Mutating a nanobody against a 4VR domain protein

The target is a 4-vinyl reductase 4VR domain-containing protein from Alphaproteobacteria: MSSASPPFRERLDWQAQPGQVRDGSVRYMLIRPDALMGAIMRLTPDARDQMLCALHASVLDFGGRSAGNYNKTATRPLVEVVAETAPDLGWGSWTVTRVADAFRIVVEDSPFAAPFALEDAANSPNSVCTPITGMLSAVATIMNGSAVTAVETRCAAHHGGTACHFEISLEHAQ

The starting nanobody, numbered sequentially along its chain, is: DVQLVESGGGLVQPGGSLRLSCAASESNFSLKSMAWYRQGPGEQRELVAVIWTDGMTYYADSVKGRFTISRDNAKNMVYLLMSNLRPEDTAVYYCNRFSGGPWGQGTQVTVSS

Here is the predicted structure of the unmutated complex.
Amino acid sequence: MSSASPPFRERLDWQAQPGQVRDGSVRYMLIRPDALMGAIMRLTPDARDQMLCALHASVLDFGGRSAGNYNKTATRPLVEVVAETAPDLGWGSWTVTRVADAFRIVVEDSPFAAPFALEDAANSPNSVCTPITGMLSAVATIMNGSAVTAVETRCAAHHGGTACHFEISLEHAQ
Amino acid sequence: DVQLVESGGGLVQPGGSLRLSCAASESNFSLKSMAWYRQGPGEQRELVAVIWTDGMTYYADSVKGRFTISRDNAKNMVYLLMSNLRPEDTAVYYCNRFSGGPWGQGTQVTVSS
């Protein structure tokens, strides 16, 4: 086992090359949530749903890579390790609870939901935090050893407040 | 829609090797992470290995050190090289996108003396 890595926010290399921010081979960029989610809000409902679905799938693929790498050195359930990284990415504050054959995750101040609370949306969807469901689905699939889709059961974009709720069902739970 | 065709299964003795292939008819294959799953008799389908778009891999503990996943983006192919096979590796093997999608028919691997 290698030495423990520093927290994600300390690993970012802002000077890797001009105009690039990296964590090793992985490039990141900063974008305002209101710019990203505001672009999505400008779409027709059908196009918005397609974009949200595409975000889920894309994050599942690319976030799964990061989750898989963390799993190589994890001494705790992977979902807890990923939850510690989430604030460093600006993805809100995550609290994980094990309940019988599931994990429940509460996310405070999701950047994906918060812009909807500040916008006067005519057709607010029930769920907008599909980057989070993508990441949680990747984590759940690795942890559970089978394909698992995480579900957003309550989204602040629709219900108000600051908290979004997610659930992962564990097919292989004891 | 997307079609995934698994091949290369067969009957093999314990300690033997097999190489599974998966042909994907999918646009933007190089942008998608791919996985092998398997389903034993009376069991749920379980994750075996993942290969991400940058070539990084993940293996289930039960197969780590014995199986190797690889991909050829030019040919839209995913492979699973299985070595030192054990009776408990007997299953139908499926490939799929790690992000999910329709399942193919799979390819049967049987390990028995």

All structures and binding effects here come from computed models of the complex, not from measurements.

Q: What do W52L and T53S do to the starting design?

A: Predicted affinity falls sharply, so the start remains the running best. In the binder's CDR2, W52 hydrogen-bonds to the backbone of target D61 and lies against G64 and R65, while T53 touches target F62. The mutant cannot be placed reliably. Leucine lacks tryptophan's broad ring and hydrogen-bond donor, which may matter.

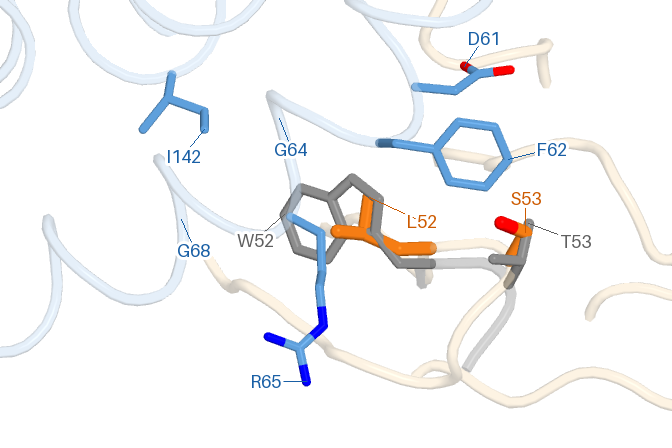
W52L and T53S on the earlier pose near target D61, F62, G64 and R65, with old side chains gray, new ones orange and target residues blue. Each close-up shows one of several predicted models, with close polar atoms joined by dashes; the text counts only contacts that most of the models share.

Q: How about K32F and S33A in CDR1?

A: Predicted binding is stronger, and this design becomes the running best. Binder position 32 only grazes target D61 before and after, A33 rests against D61 as serine did, and binder T53 loses its packing on target F62. These contacts do not explain the gain.

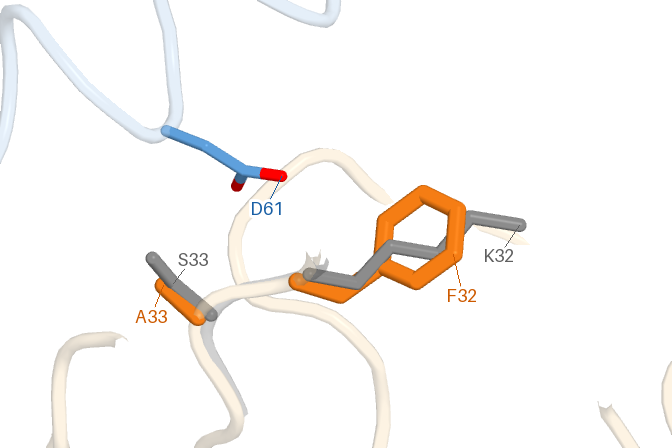
K32F and S33A beside target D61.

Q: What follows from W52M, M56K and F98G?

A: Predicted binding is far weaker, and the running best stands. No dependable pose emerges. Glycine removes the CDR3 ring that covers target L60, A138, T141 and I142, methionine replaces the ring at binder 52, and lysine brings positive charge where M56 touched target R65. Any of these could hurt.

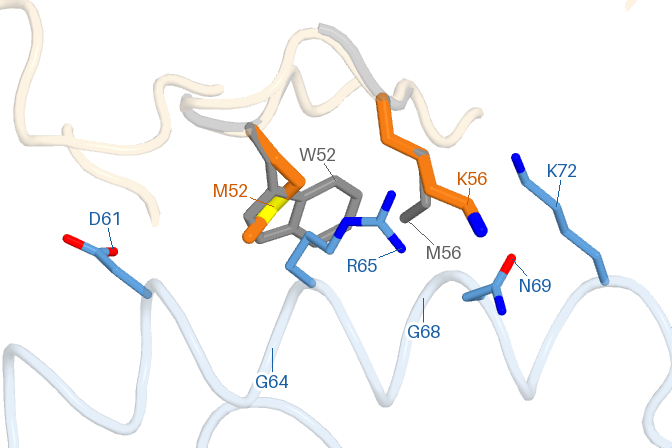
W52M and M56K on the earlier pose near target D61, G64, R65, G68 and N69.

Q: And Y58F with F98S?

A: Predicted affinity drops steeply, leaving the running best unchanged. Binder Y58 and F98 both lean on target I142, and the mutant's placement is uncertain. Y58F removes only a hydroxyl, so the likelier cause is putting small, polar serine against a mostly nonpolar patch.

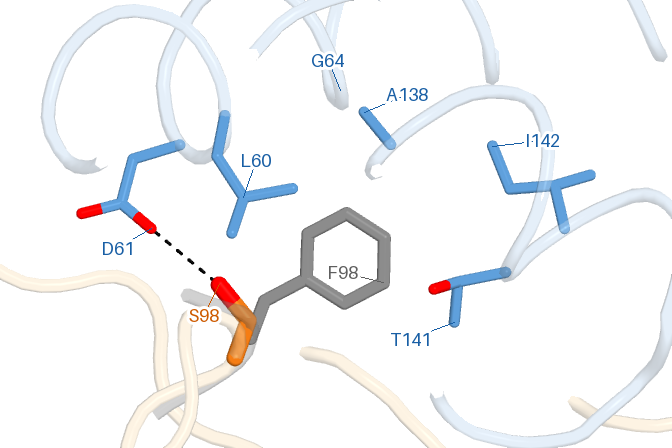
F98S near target L60, A138, T141 and I142.

Q: What happens with W52F, D54E and Y58F in CDR2?

A: Predicted binding is much weaker, and the mutations are dropped. Binder F52 keeps only target G64, losing R65 and the hydrogen bond to D61. Binder E54 touches target V26 instead of forming aspartate's salt bridge with R65. Binder F58 adds target N71 to its I142 contact, but that seems not to offset the lost polar bonds.

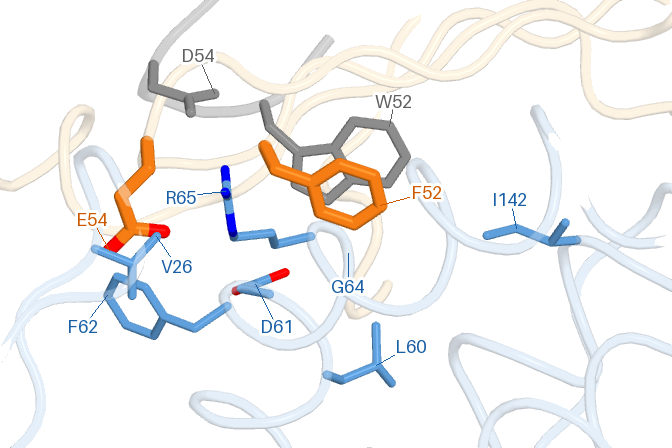
W52F and D54E near target V26, D61, G64 and R65.

Q: How does the binder fare with A33L and T53P?

A: Predicted affinity falls a long way, so the running best holds. Binder A33 sits against target D61, and T53 just brushes target F62. With no trustworthy mutant pose, one can only infer that leucine crowds D61 or that proline distorts CDR2.

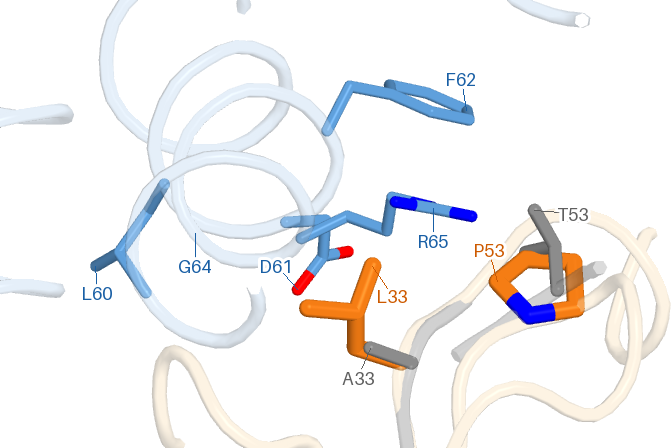
A33L and T53P on the earlier pose near target D61 and F62.

Q: What comes of W52F, T53A and S99A?

A: Predicted affinity rises, and this design is the new running best. The pose shifts. Binder F52 gives up tryptophan's hydrogen bond but nestles among target D61, F62, G63, A67 and Y70. Binder A53 packs against target F62 and bonds to D61 backbone to backbone, and the backbone of binder A33 also bonds to D61. Binder A99 keeps target L60 but loses A57 and serine's bonds to D61. Binder D54 trades its salt bridge for hydrogen bonds to the backbone of target G63 and G64.

Smaller side chains may let CDR2 settle closer to this glycine-rich loop. W52F also appears in the much weaker design 5, so the credit belongs to the combination.

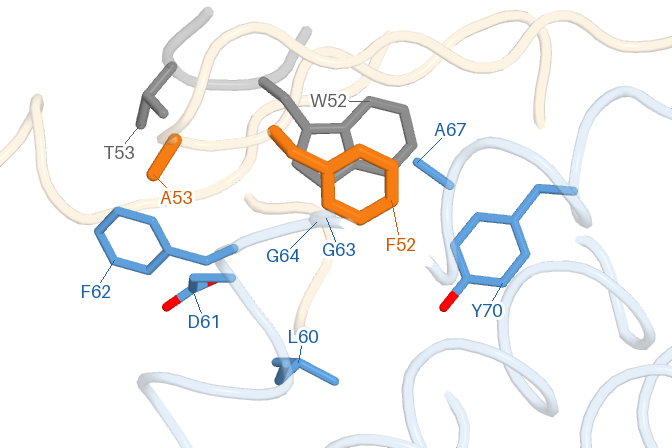
W52F and T53A near target D61, F62, G63, A67 and Y70.

Q: From there, what do L31V and F52I do?

A: Predicted binding becomes far weaker, and design 7 stays the running best. The mutant has no reliable pose. Binder L31 only skims target D61 and F62, so suspicion falls on isoleucine, whose branched shape may fit poorly where the flat F52 ring lay.

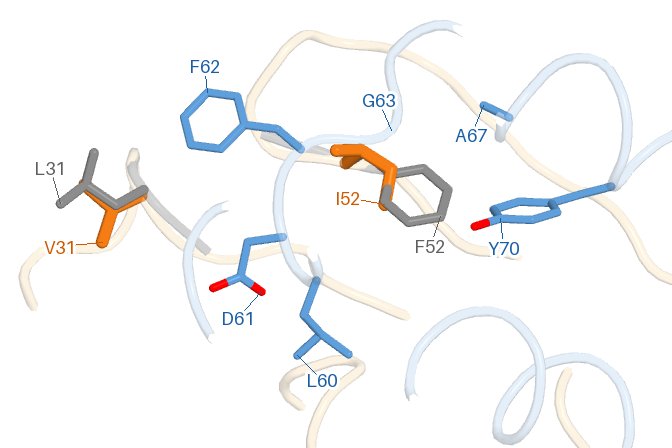
F52I and L31V on the earlier pose near target D61, F62, G63, A67 and Y70.

Q: What about Y59M with F98Y?

A: Predicted affinity falls heavily, and neither mutation is kept. The models settle on no clear arrangement. Binder Y59 bonds to target N71 through its backbone, which methionine could also do. Tyrosine at 98 adds a hydroxyl that may find no room or partner among target A138, T141 and I142.

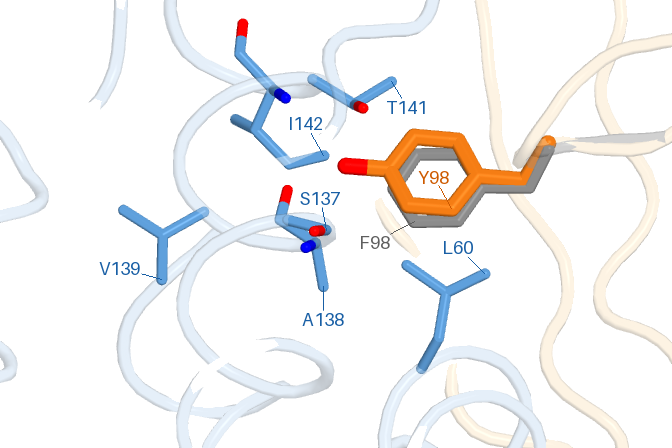
F98Y on the earlier pose near target L60, A138, T141 and I142.

Q: What is the effect of A33T, F52L and F98L?

A: The running best stays, because predicted binding is much weaker. Threonine adds bulk where binder A33 meets target D61, and leucines replace the rings facing target Y70 and I142. The new pose is uncertain, but nonpolar character alone may not make up for the rings' shape.

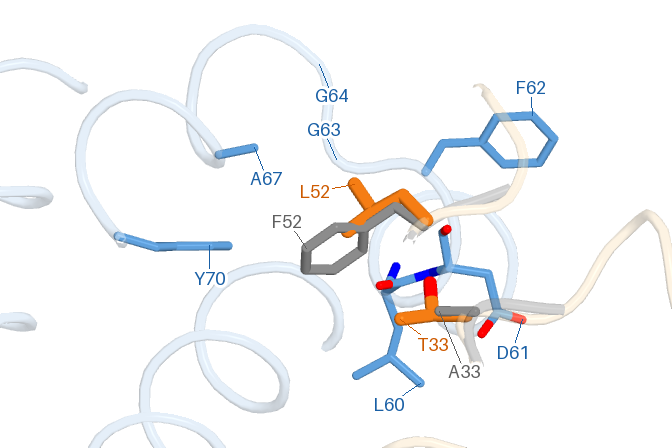
F52L and A33T on the earlier pose near target D61, F62, A67 and Y70.

Q: And F52I, Y58W and F98L together?

A: Again predicted affinity drops far below the running best, with no convincing pose. Binder F52 and F98 lose their rings, while Y58, which lies against target Y70, N71 and I142, grows larger. Gaps and crowding are both plausible.

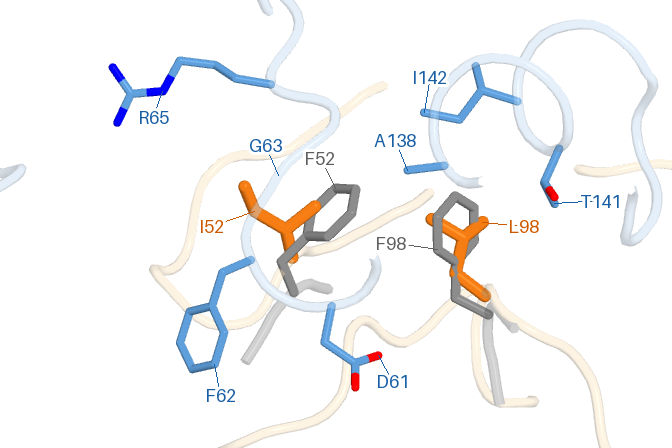
F52I and F98L near target D61, F62, G63, A138, T141 and I142.

Q: How do A53K, Y59F and F98S turn out?

A: Predicted binding is greatly weakened, so all three are discarded. The mutant's position is unresolved. Lysine may be too long where binder A53 approaches target D61 and F62, and serine would leave target A138, T141 and I142 poorly covered. Binder Y59 loses only a hydroxyl.

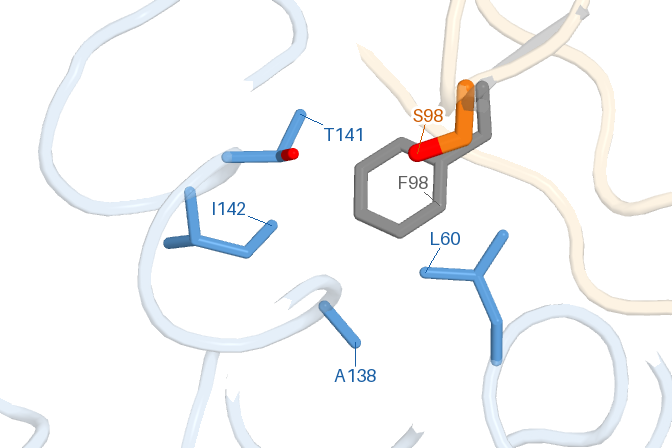
F98S on the earlier pose near target L60, A138, T141 and I142.

Q: What do D54M, Y58R and G100Y bring?

A: They bring a large fall in predicted affinity and are not carried forward. Methionine cannot reproduce binder D54's bonds to target G63 and G64, arginine puts charge beside target I142, and tyrosine adds bulk where binder G100 grazed target A147. No firm pose is available to separate these effects.

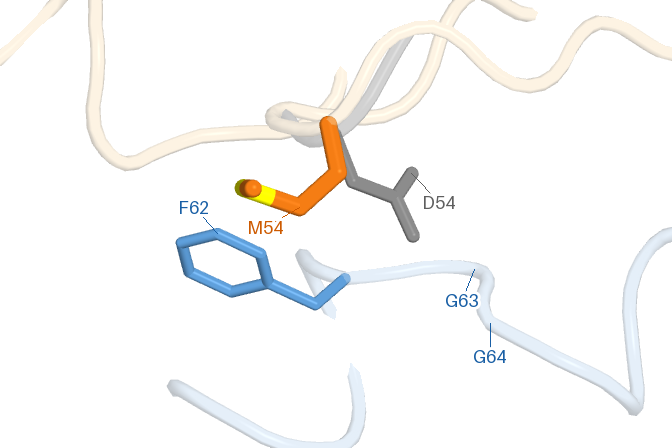
D54M on the earlier pose near target F62, G63 and G64.

Q: What about F52E with Y58W?

A: Predicted binding is far weaker than for the running best, which is retained. The complex is poorly defined. Glutamate replaces binder F52's ring with negative charge next to target D61, a likely repulsion, and tryptophan may not fit binder Y58's place by target Y70 and N71.

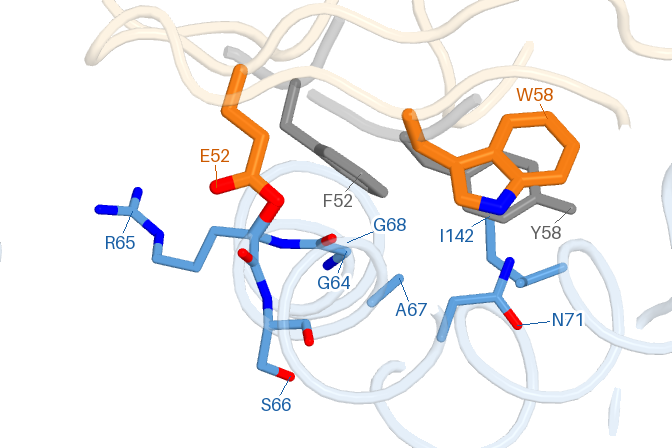
F52E and Y58W near target G64, A67, G68, N71 and I142.

Q: How do L31K and F98V compare?

A: Predicted affinity is sharply lower, and the running best is unchanged. The mutant cannot be docked with confidence. Binder L31 has little contact to lose, so valine's shorter reach toward target A138, T141 and I142 is the more natural explanation.

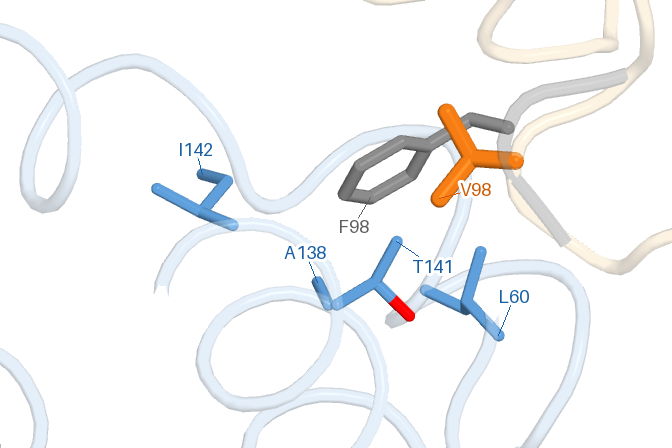
F98V on the earlier pose near target L60, A138, T141 and I142.

Q: What happens with D54Y, Y59K and F98P?

A: Predicted binding weakens severely, and the mutations are set aside. No credible pose results. Tyrosine removes binder D54's compact carboxylate from the target's glycine loop, lysine adds charge where binder Y59 meets target N71, and proline replaces F98's aromatic ring while constraining CDR3. Each could contribute.

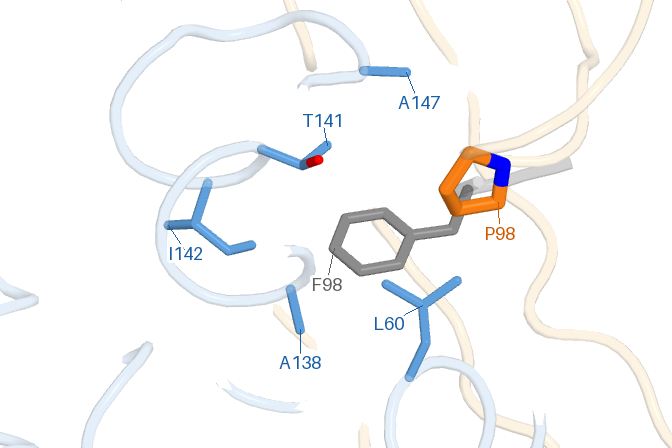
F98P on the earlier pose near target L60, A138, T141 and I142.

Q: Which design is best overall?

A: Design 7, carrying K32F, S33A, W52F, T53A and S99A, has far stronger predicted binding than the start and a confidently modelled interface. Its sequence is: DVQLVESGGGLVQPGGSLRLSCAASESNFSLFAMAWYRQGPGEQRELVAVIFADGMTYYADSVKGRFTISRDNAKNMVYLLMSNLRPEDTAVYYCNRFAGGPWGQGTQVTVSS

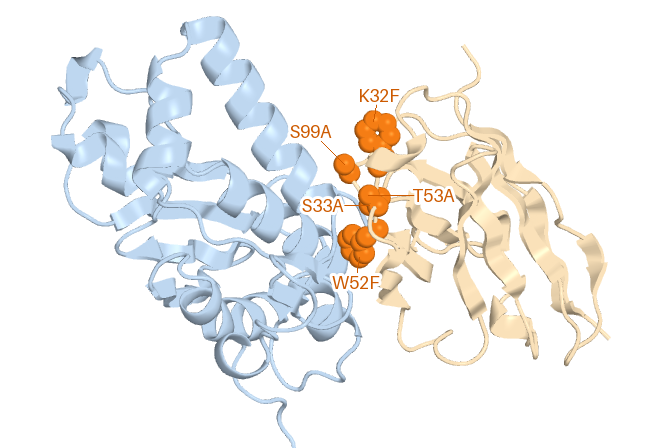
The whole final complex, with the target pale blue, the binder pale orange and side chains that differ from the start as orange spheres.

Q: What does this target want from a binder?

A: The predictions favor aromatic side chains at three binder positions: F52 against the target stretch from D61 to Y70, Y58 against target Y70, N71 and I142, and F98 on the helical patch of target A138, T141 and I142. They favor small residues at binder 33, 53 and 99, near target L60, D61 and F62, and aspartate at binder 54 to bond with the backbone of target G63 and G64. Further hydrogen bonds tie the backbones of binder T57 and Y59 to target N71, and framework L47 to target G145.

The models argue against nonaromatic residues at binder 52, added bulk at 33 or 53, and replacing D54, Y58 or F98, even with close relatives. Because every design changes several residues, these preferences are inferred from combinations.